Q: The target is a PilT protein domain protein from Nonlabens: MKLFIDANILIDILTERKPFYNSATAFVTFCLENNYEMVTNTLCISNTYYLGQQIIRNQNITKKKIESINSFCKVEDMTQNQLDTSFQSGFVDFEDALHNACAIENQCTHIITRDKKGFKKSYLKVLTPTLFLTQYDS

The starting binder is a nanobody, numbered sequentially along its chain: QVQLQESGGGLVQAGGSLRLSCAASGSINSNYVMTWYRQAPGKQREWVATMFPDGTTKYASSVEGRFTLSRDNAKNTVYLQMNSLKPEDTAVYYCNLVYRGTNYWGQGTQVTVSS

Where do they meet?

A: On a mostly helical surface. Nanobody Val33 in CDR1 and Phe52 in CDR2 rest against target Leu32, and nanobody Lys58 forms a salt bridge with target Glu33. In CDR3, Arg100 and Gly101 hydrogen-bond backbone to backbone with target Ser71, while Asn103 bonds to target Asn35. All structures and binding effects here are predictions, not experimental findings. Each variant carries replacements in the nanobody and is compared with the reference, the best design so far.

Q: What happens with Val33 to Pro, Val98 to Ile, Arg100 to Asn and Asn103 to Glu?

A: The calculation strongly disfavors this variant. It has no reliable pose, so contacts cannot identify the cause. Proline removes a backbone NH and may distort CDR1 beside target Leu32.

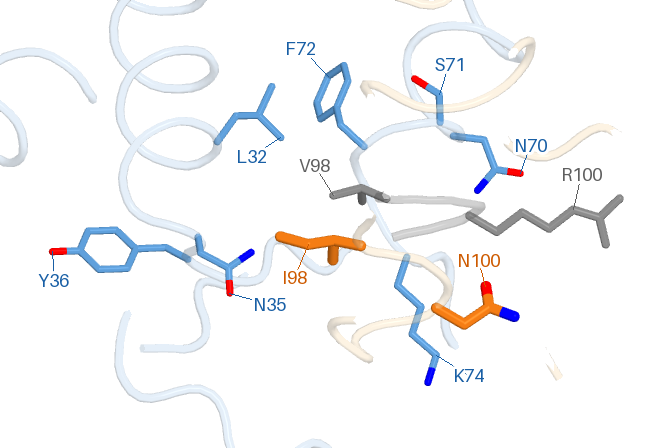
Val98 to Ile and Arg100 to Asn, overlaid on the reference pose near target Leu32, Ser71 and Phe72, with old side chains gray, new ones orange and target residues blue. Dashes in these pictures mark polar contacts in a single prediction; the description keeps to bonds found in a majority of the models.

Q: And Tyr99 to Arg, Arg100 to Asn and Thr102 to Ile, all in CDR3?

A: That is disfavored. Asn100 keeps the backbone bond to target Ser71 and adds one to Asn70, so this pairing does not require arginine. However, Ile102 loses a faint contact with target Lys74, and the Lys58 salt bridge disappears.

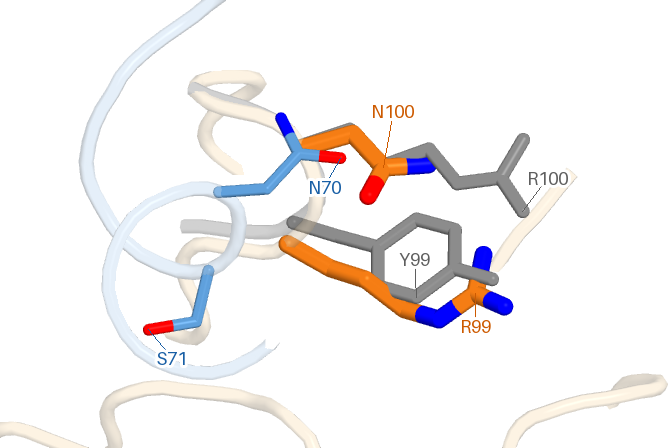
Arg100 to Asn and Tyr99 to Arg, with target Asn70 and Ser71.

Q: What about Val98 to Leu with Tyr99 to Arg?

A: The calculation favors the pair, which becomes the reference. Val98 only grazes the target, whereas the longer leucine packs against its Phe72, plausibly burying more nonpolar surface. Arg99, like the tyrosine, hardly meets the target. Nanobody Arg100 gains a backbone bond to target Asn70. The salt bridge is lost here too, so it appears dispensable.

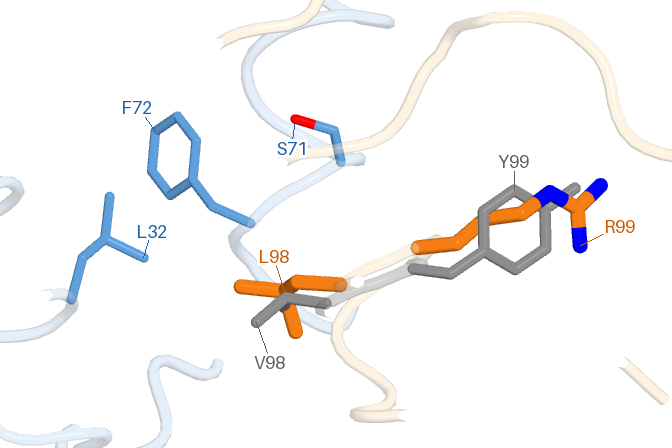
Val98 to Leu and Tyr99 to Arg, with target Leu32, Ser71 and Phe72.

Q: How do Asn96 to Lys and Leu98 to Asn fare?

A: They are heavily disfavored, and no dependable pose emerges. A polar amide probably suits target Phe72 less well than leucine, though the lysine near target Asn35 could also contribute.

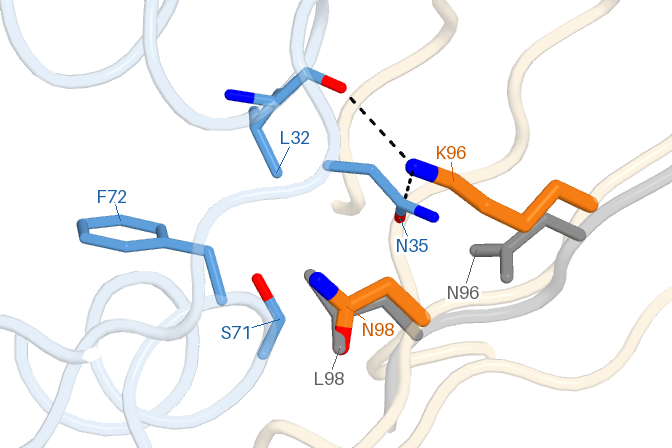
Leu98 to Asn and Asn96 to Lys, with target Leu32, Asn35 and Phe72.

Q: Suppose Thr56 goes to Ser, Leu98 to Val and Thr102 to Val?

A: This is strongly disfavored. Positions 56 and 102 make no lasting contact before or after, while Val98 merely brushes target Phe72. That suggests leucine's reach matters, although it is not changed alone.

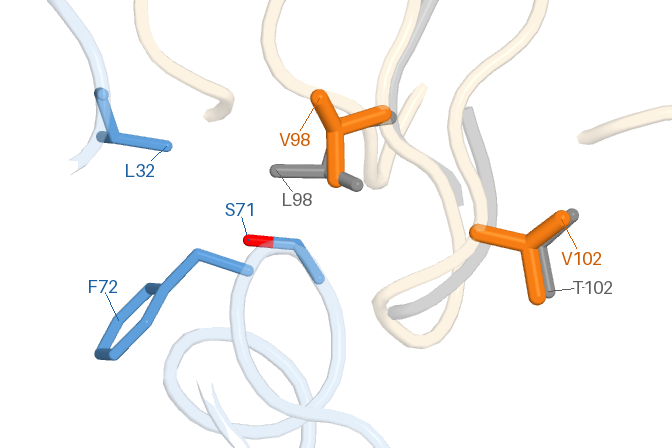
Leu98 to Val and Thr102 to Val, with target Leu32, Ser71 and Phe72.

Q: What of Asn31 to Ser in CDR1, with Gly101 to Asp?

A: The calculation disfavors them by a wide margin, and the pose is uncertain. In the reference, Asn31 bonds to the backbone of target Glu67, and Gly101 to that of Ser71. A charged side chain may fit poorly where backbones approach so closely.

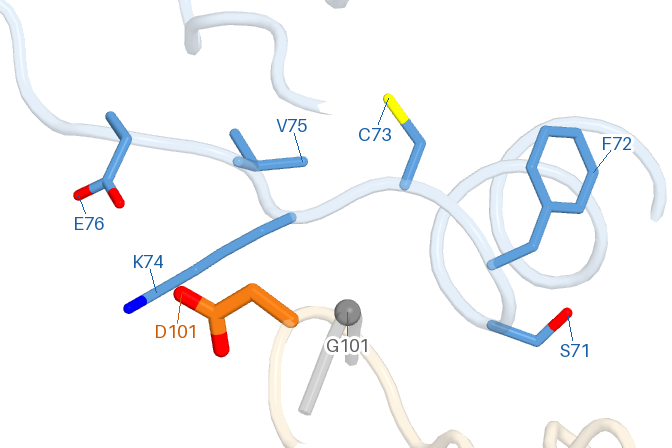
Gly101 to Asp, overlaid on the reference pose near target Ser71, Lys74 and Glu76.

Q: And Asn31 to Val, Arg100 to Lys and Asn103 to Glu?

A: They are sharply disfavored, with no trustworthy pose. All three alter residues that hydrogen-bond to the target, and valine's side chain cannot form such a bond, but their effects cannot be separated.

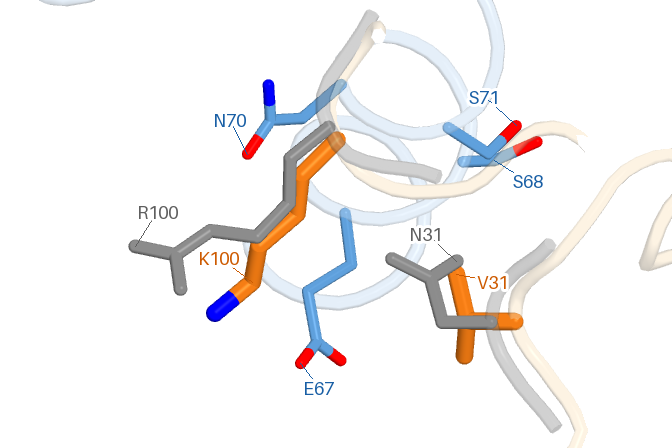
Arg100 to Lys and Asn31 to Val, with target Glu67, Asn70 and Ser71.

Q: How about Tyr32 to Arg, Val33 to Ile, Leu98 to Thr and Arg100 to Lys?

A: The set is strongly disfavored and cannot be placed reliably. One possible cause is that the short, polar threonine cannot cover target Phe72 as leucine does.

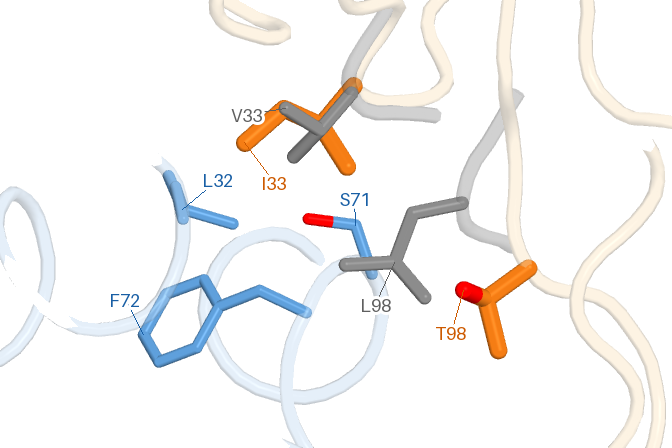
Val33 to Ile and Leu98 to Thr, overlaid on the reference pose near target Leu32, Ser71 and Phe72.

Q: What do Tyr32 to Gln and Val33 to Ile do?

A: The calculation disfavors them. Gln32 stays peripheral, and Ile33 extends its packing from target Leu32 to Ser71 and Phe72. Yet nanobody Asn31 and Arg100 lose their bonds to target Glu67 and Ser71, respectively. The extra bulk may nudge neighboring loops out of position.

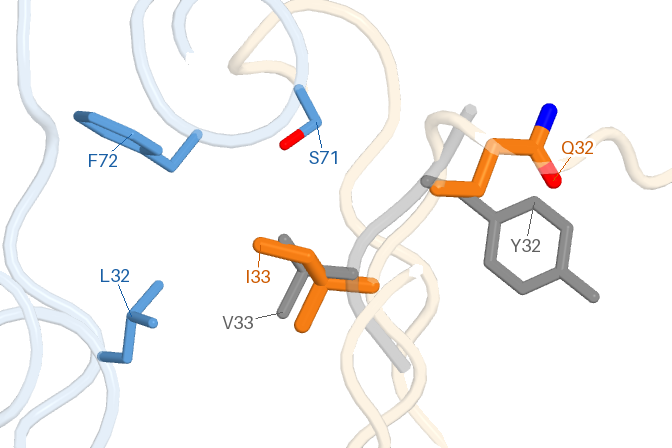
Val33 to Ile and Tyr32 to Gln, with target Leu32, Ser71 and Phe72.

Q: What about Asn31 to Ser, Pro53 to Ser and Asn103 to Tyr?

A: This variant is favored and becomes the reference. Where Asn103 bonds to target Asn35, tyrosine lies against Asn35 and Tyr36 and bonds to the latter's backbone. A broad ring with a polar tip seems well suited to this loop. Nanobody framework residues Tyr37 and Arg45 now bond to target Asn35. Ser53 gains a bond to target Ser68, while Ser31 gives up the one to Glu67. No single replacement can take the credit.

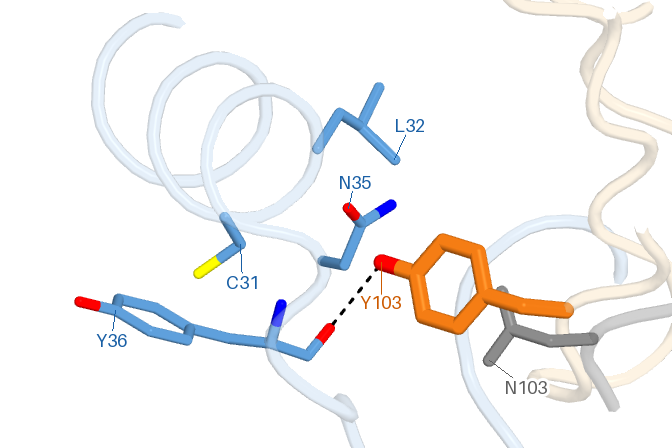
Asn103 to Tyr, with target Leu32, Asn35 and Tyr36.

Q: And Arg100 to Thr, Gly101 to Ser and Tyr103 to Lys?

A: These are heavily disfavored, leaving no credible pose. They remove the ring from the target's loop and alter both residues paired with the backbone of target Ser71, and either change could be responsible.

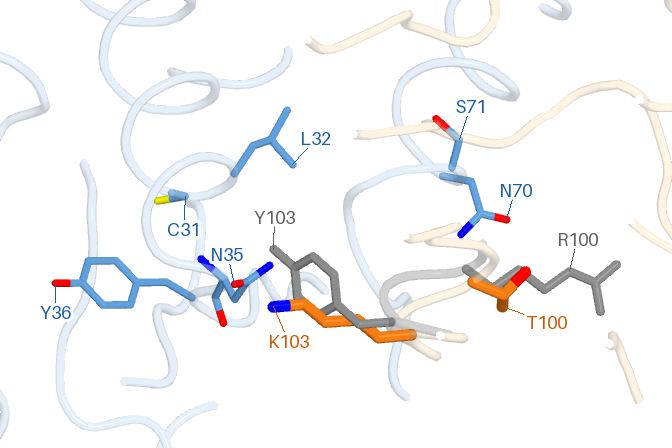
Tyr103 to Lys and Arg100 to Thr, overlaid on the reference pose near target Asn35, Tyr36 and Ser71.

Q: How do Ser31 to Leu, Phe52 to Leu and Leu98 to Tyr compare?

A: The calculation strongly disfavors them, and placement is uncertain. Leu52 may cover target Val28 and Leu32 less fully than phenylalanine, and Tyr98 may be too bulky beside target Phe72.

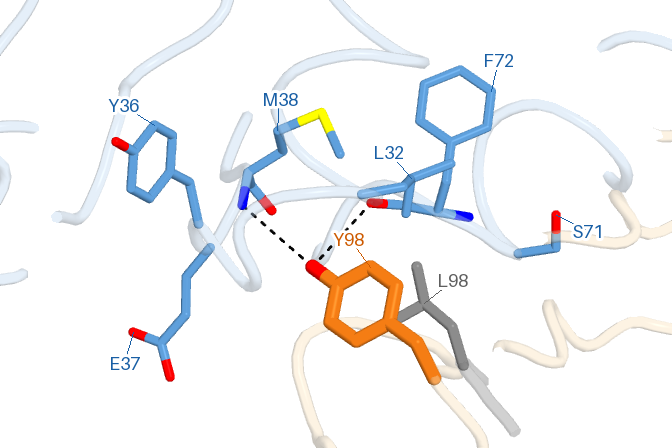
Leu98 to Tyr, with target Leu32, Tyr36 and Phe72.

Q: What happens with Ser31 to Asn, Ser53 to Pro, Gly55 to Leu and Thr56 to Phe?

A: The combination is favored and is carried forward as the reference. CDR2 positions 55 and 56 previously make no lasting contact. Now Leu55 packs against target Ile13, Lys65 and Ser68, and Phe56 against Ile13, Thr25 and Val28. Covering this largely nonpolar patch plausibly explains the gain, though the other replacements also make contacts: Asn31 bonds to the backbone of target Lys64, and Pro53 bonds through its own backbone to Ser68.

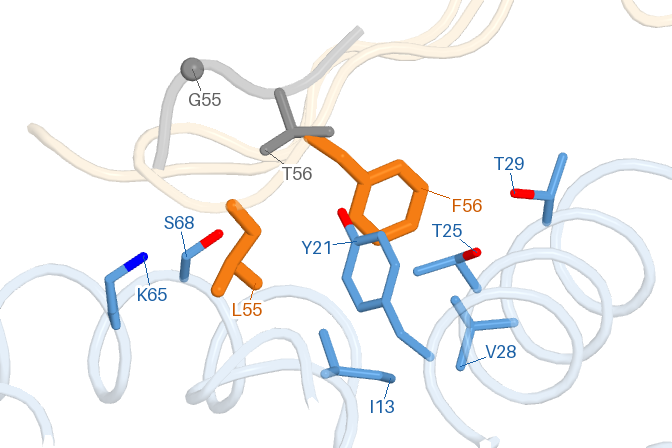
Gly55 to Leu and Thr56 to Phe, with the earlier binder overlaid on the new pose near target Ile13, Thr25, Val28 and Lys65.

Q: What of Tyr32 to Ser, Leu98 to Thr, Arg99 to Tyr and Arg100 to Trp?

A: The calculation disfavors this variant. The pose shifts, and positions 32, 98 and 99 lose touch with the target. Trp100 leans on target Glu67 instead of pairing with the backbone of Asn70 and Ser71, apparently a poor exchange.

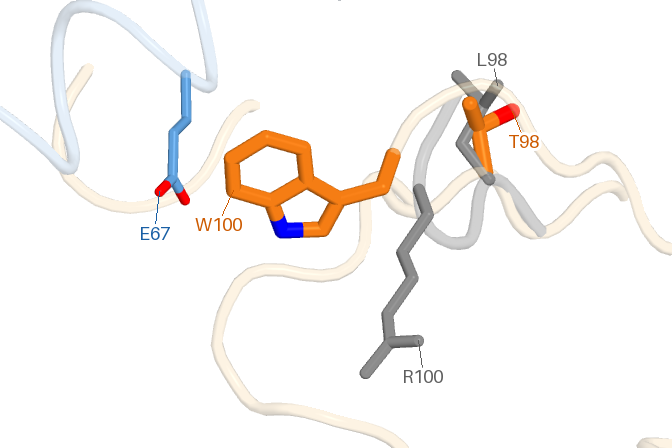
Arg100 to Trp and Leu98 to Thr, with the earlier binder overlaid on the new pose near target Glu67.

Q: And Leu55 to Gly, Phe56 to Thr, Leu98 to Lys and Tyr103 to Asn?

A: That is disfavored by a large margin. Positions 55 and 56 let go of the patch around target Ile13, and Asn103 only skims target Asn35. Lys98 still packs against target Leu32 and Phe72, presumably through its hydrocarbon stem, but loses leucine's backbone bond to Ser71.

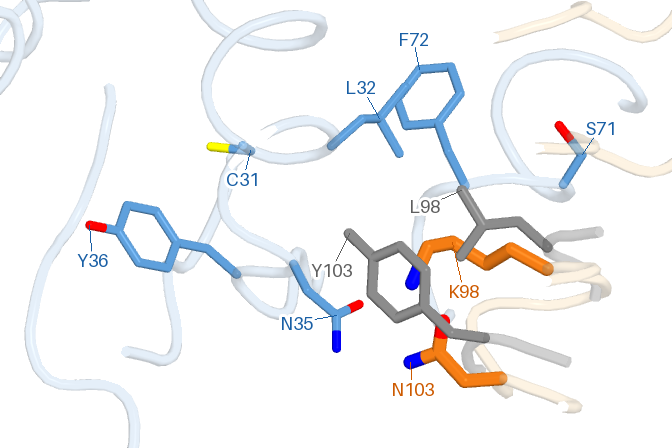
Leu98 to Lys and Tyr103 to Asn, with target Leu32, Asn35, Tyr36 and Phe72.

Q: What about Phe52 to Asn and Pro53 to Leu?

A: The calculation strongly disfavors the pair. Asn52 hydrogen-bonds to target Ser68 and Ser71 but abandons the ring's packing against Val28, Leu32 and Phe72, while Leu53 loses contact with Ser68. The new polar bonds seem unable to make up for the lost packing.

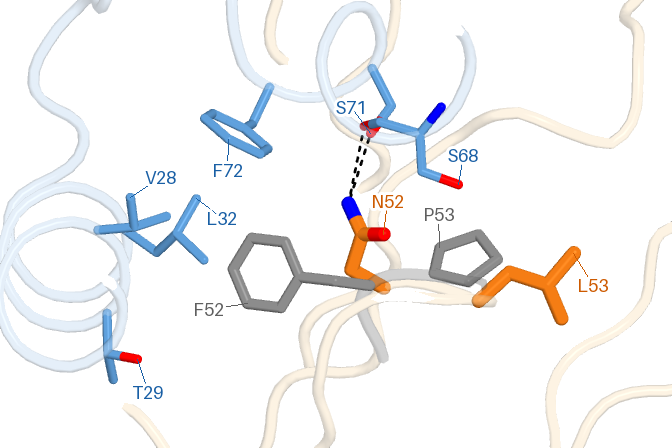
Phe52 to Asn and Pro53 to Leu, with target Val28, Leu32, Ser68 and Phe72.

Q: Which design ranks best overall?

A: The one that adds Leu55, Phe56, Leu98, Arg99 and Tyr103 to the starting nanobody. The calculation strongly favors it over the start and models its interface with confidence: QVQLQESGGGLVQAGGSLRLSCAASGSINSNYVMTWYRQAPGKQREWVATMFPDLFTKYASSVEGRFTLSRDNAKNTVYLQMNSLKPEDTAVYYCNLLRRGTYYWGQGTQVTVSS

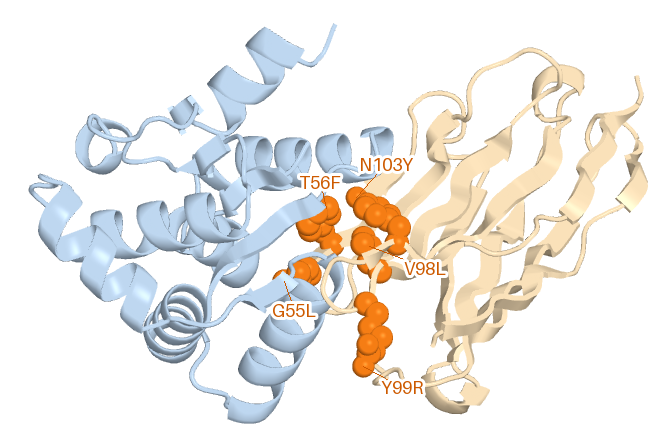
The final complex, with the target pale blue, the binder pale orange and side chains that differ from the start as orange spheres.

Q: What does this target want from a binder?

A: The predictions favor broad nonpolar coverage edged with hydrogen bonds. On the nanobody, that means aromatic Phe52 and medium-sized Leu98 against target Leu32 and Phe72, with compact Val33 beside them, and hydrophobic Leu55 and Phe56 over the patch around target Ile13. They also favor a tyrosine at 103 along target Asn35 and Tyr36, and a CDR3 whose Arg100 and Gly101 keep their backbone pairing with target Ser71.

They disfavor variants that put shorter, polar or much bulkier residues at 98, remove the ring at 52 or 103, or add a side chain at 101. Because replacements come in groups, these preferences are inferences, and new contacts seem to help most when the existing packing and backbone bonds survive.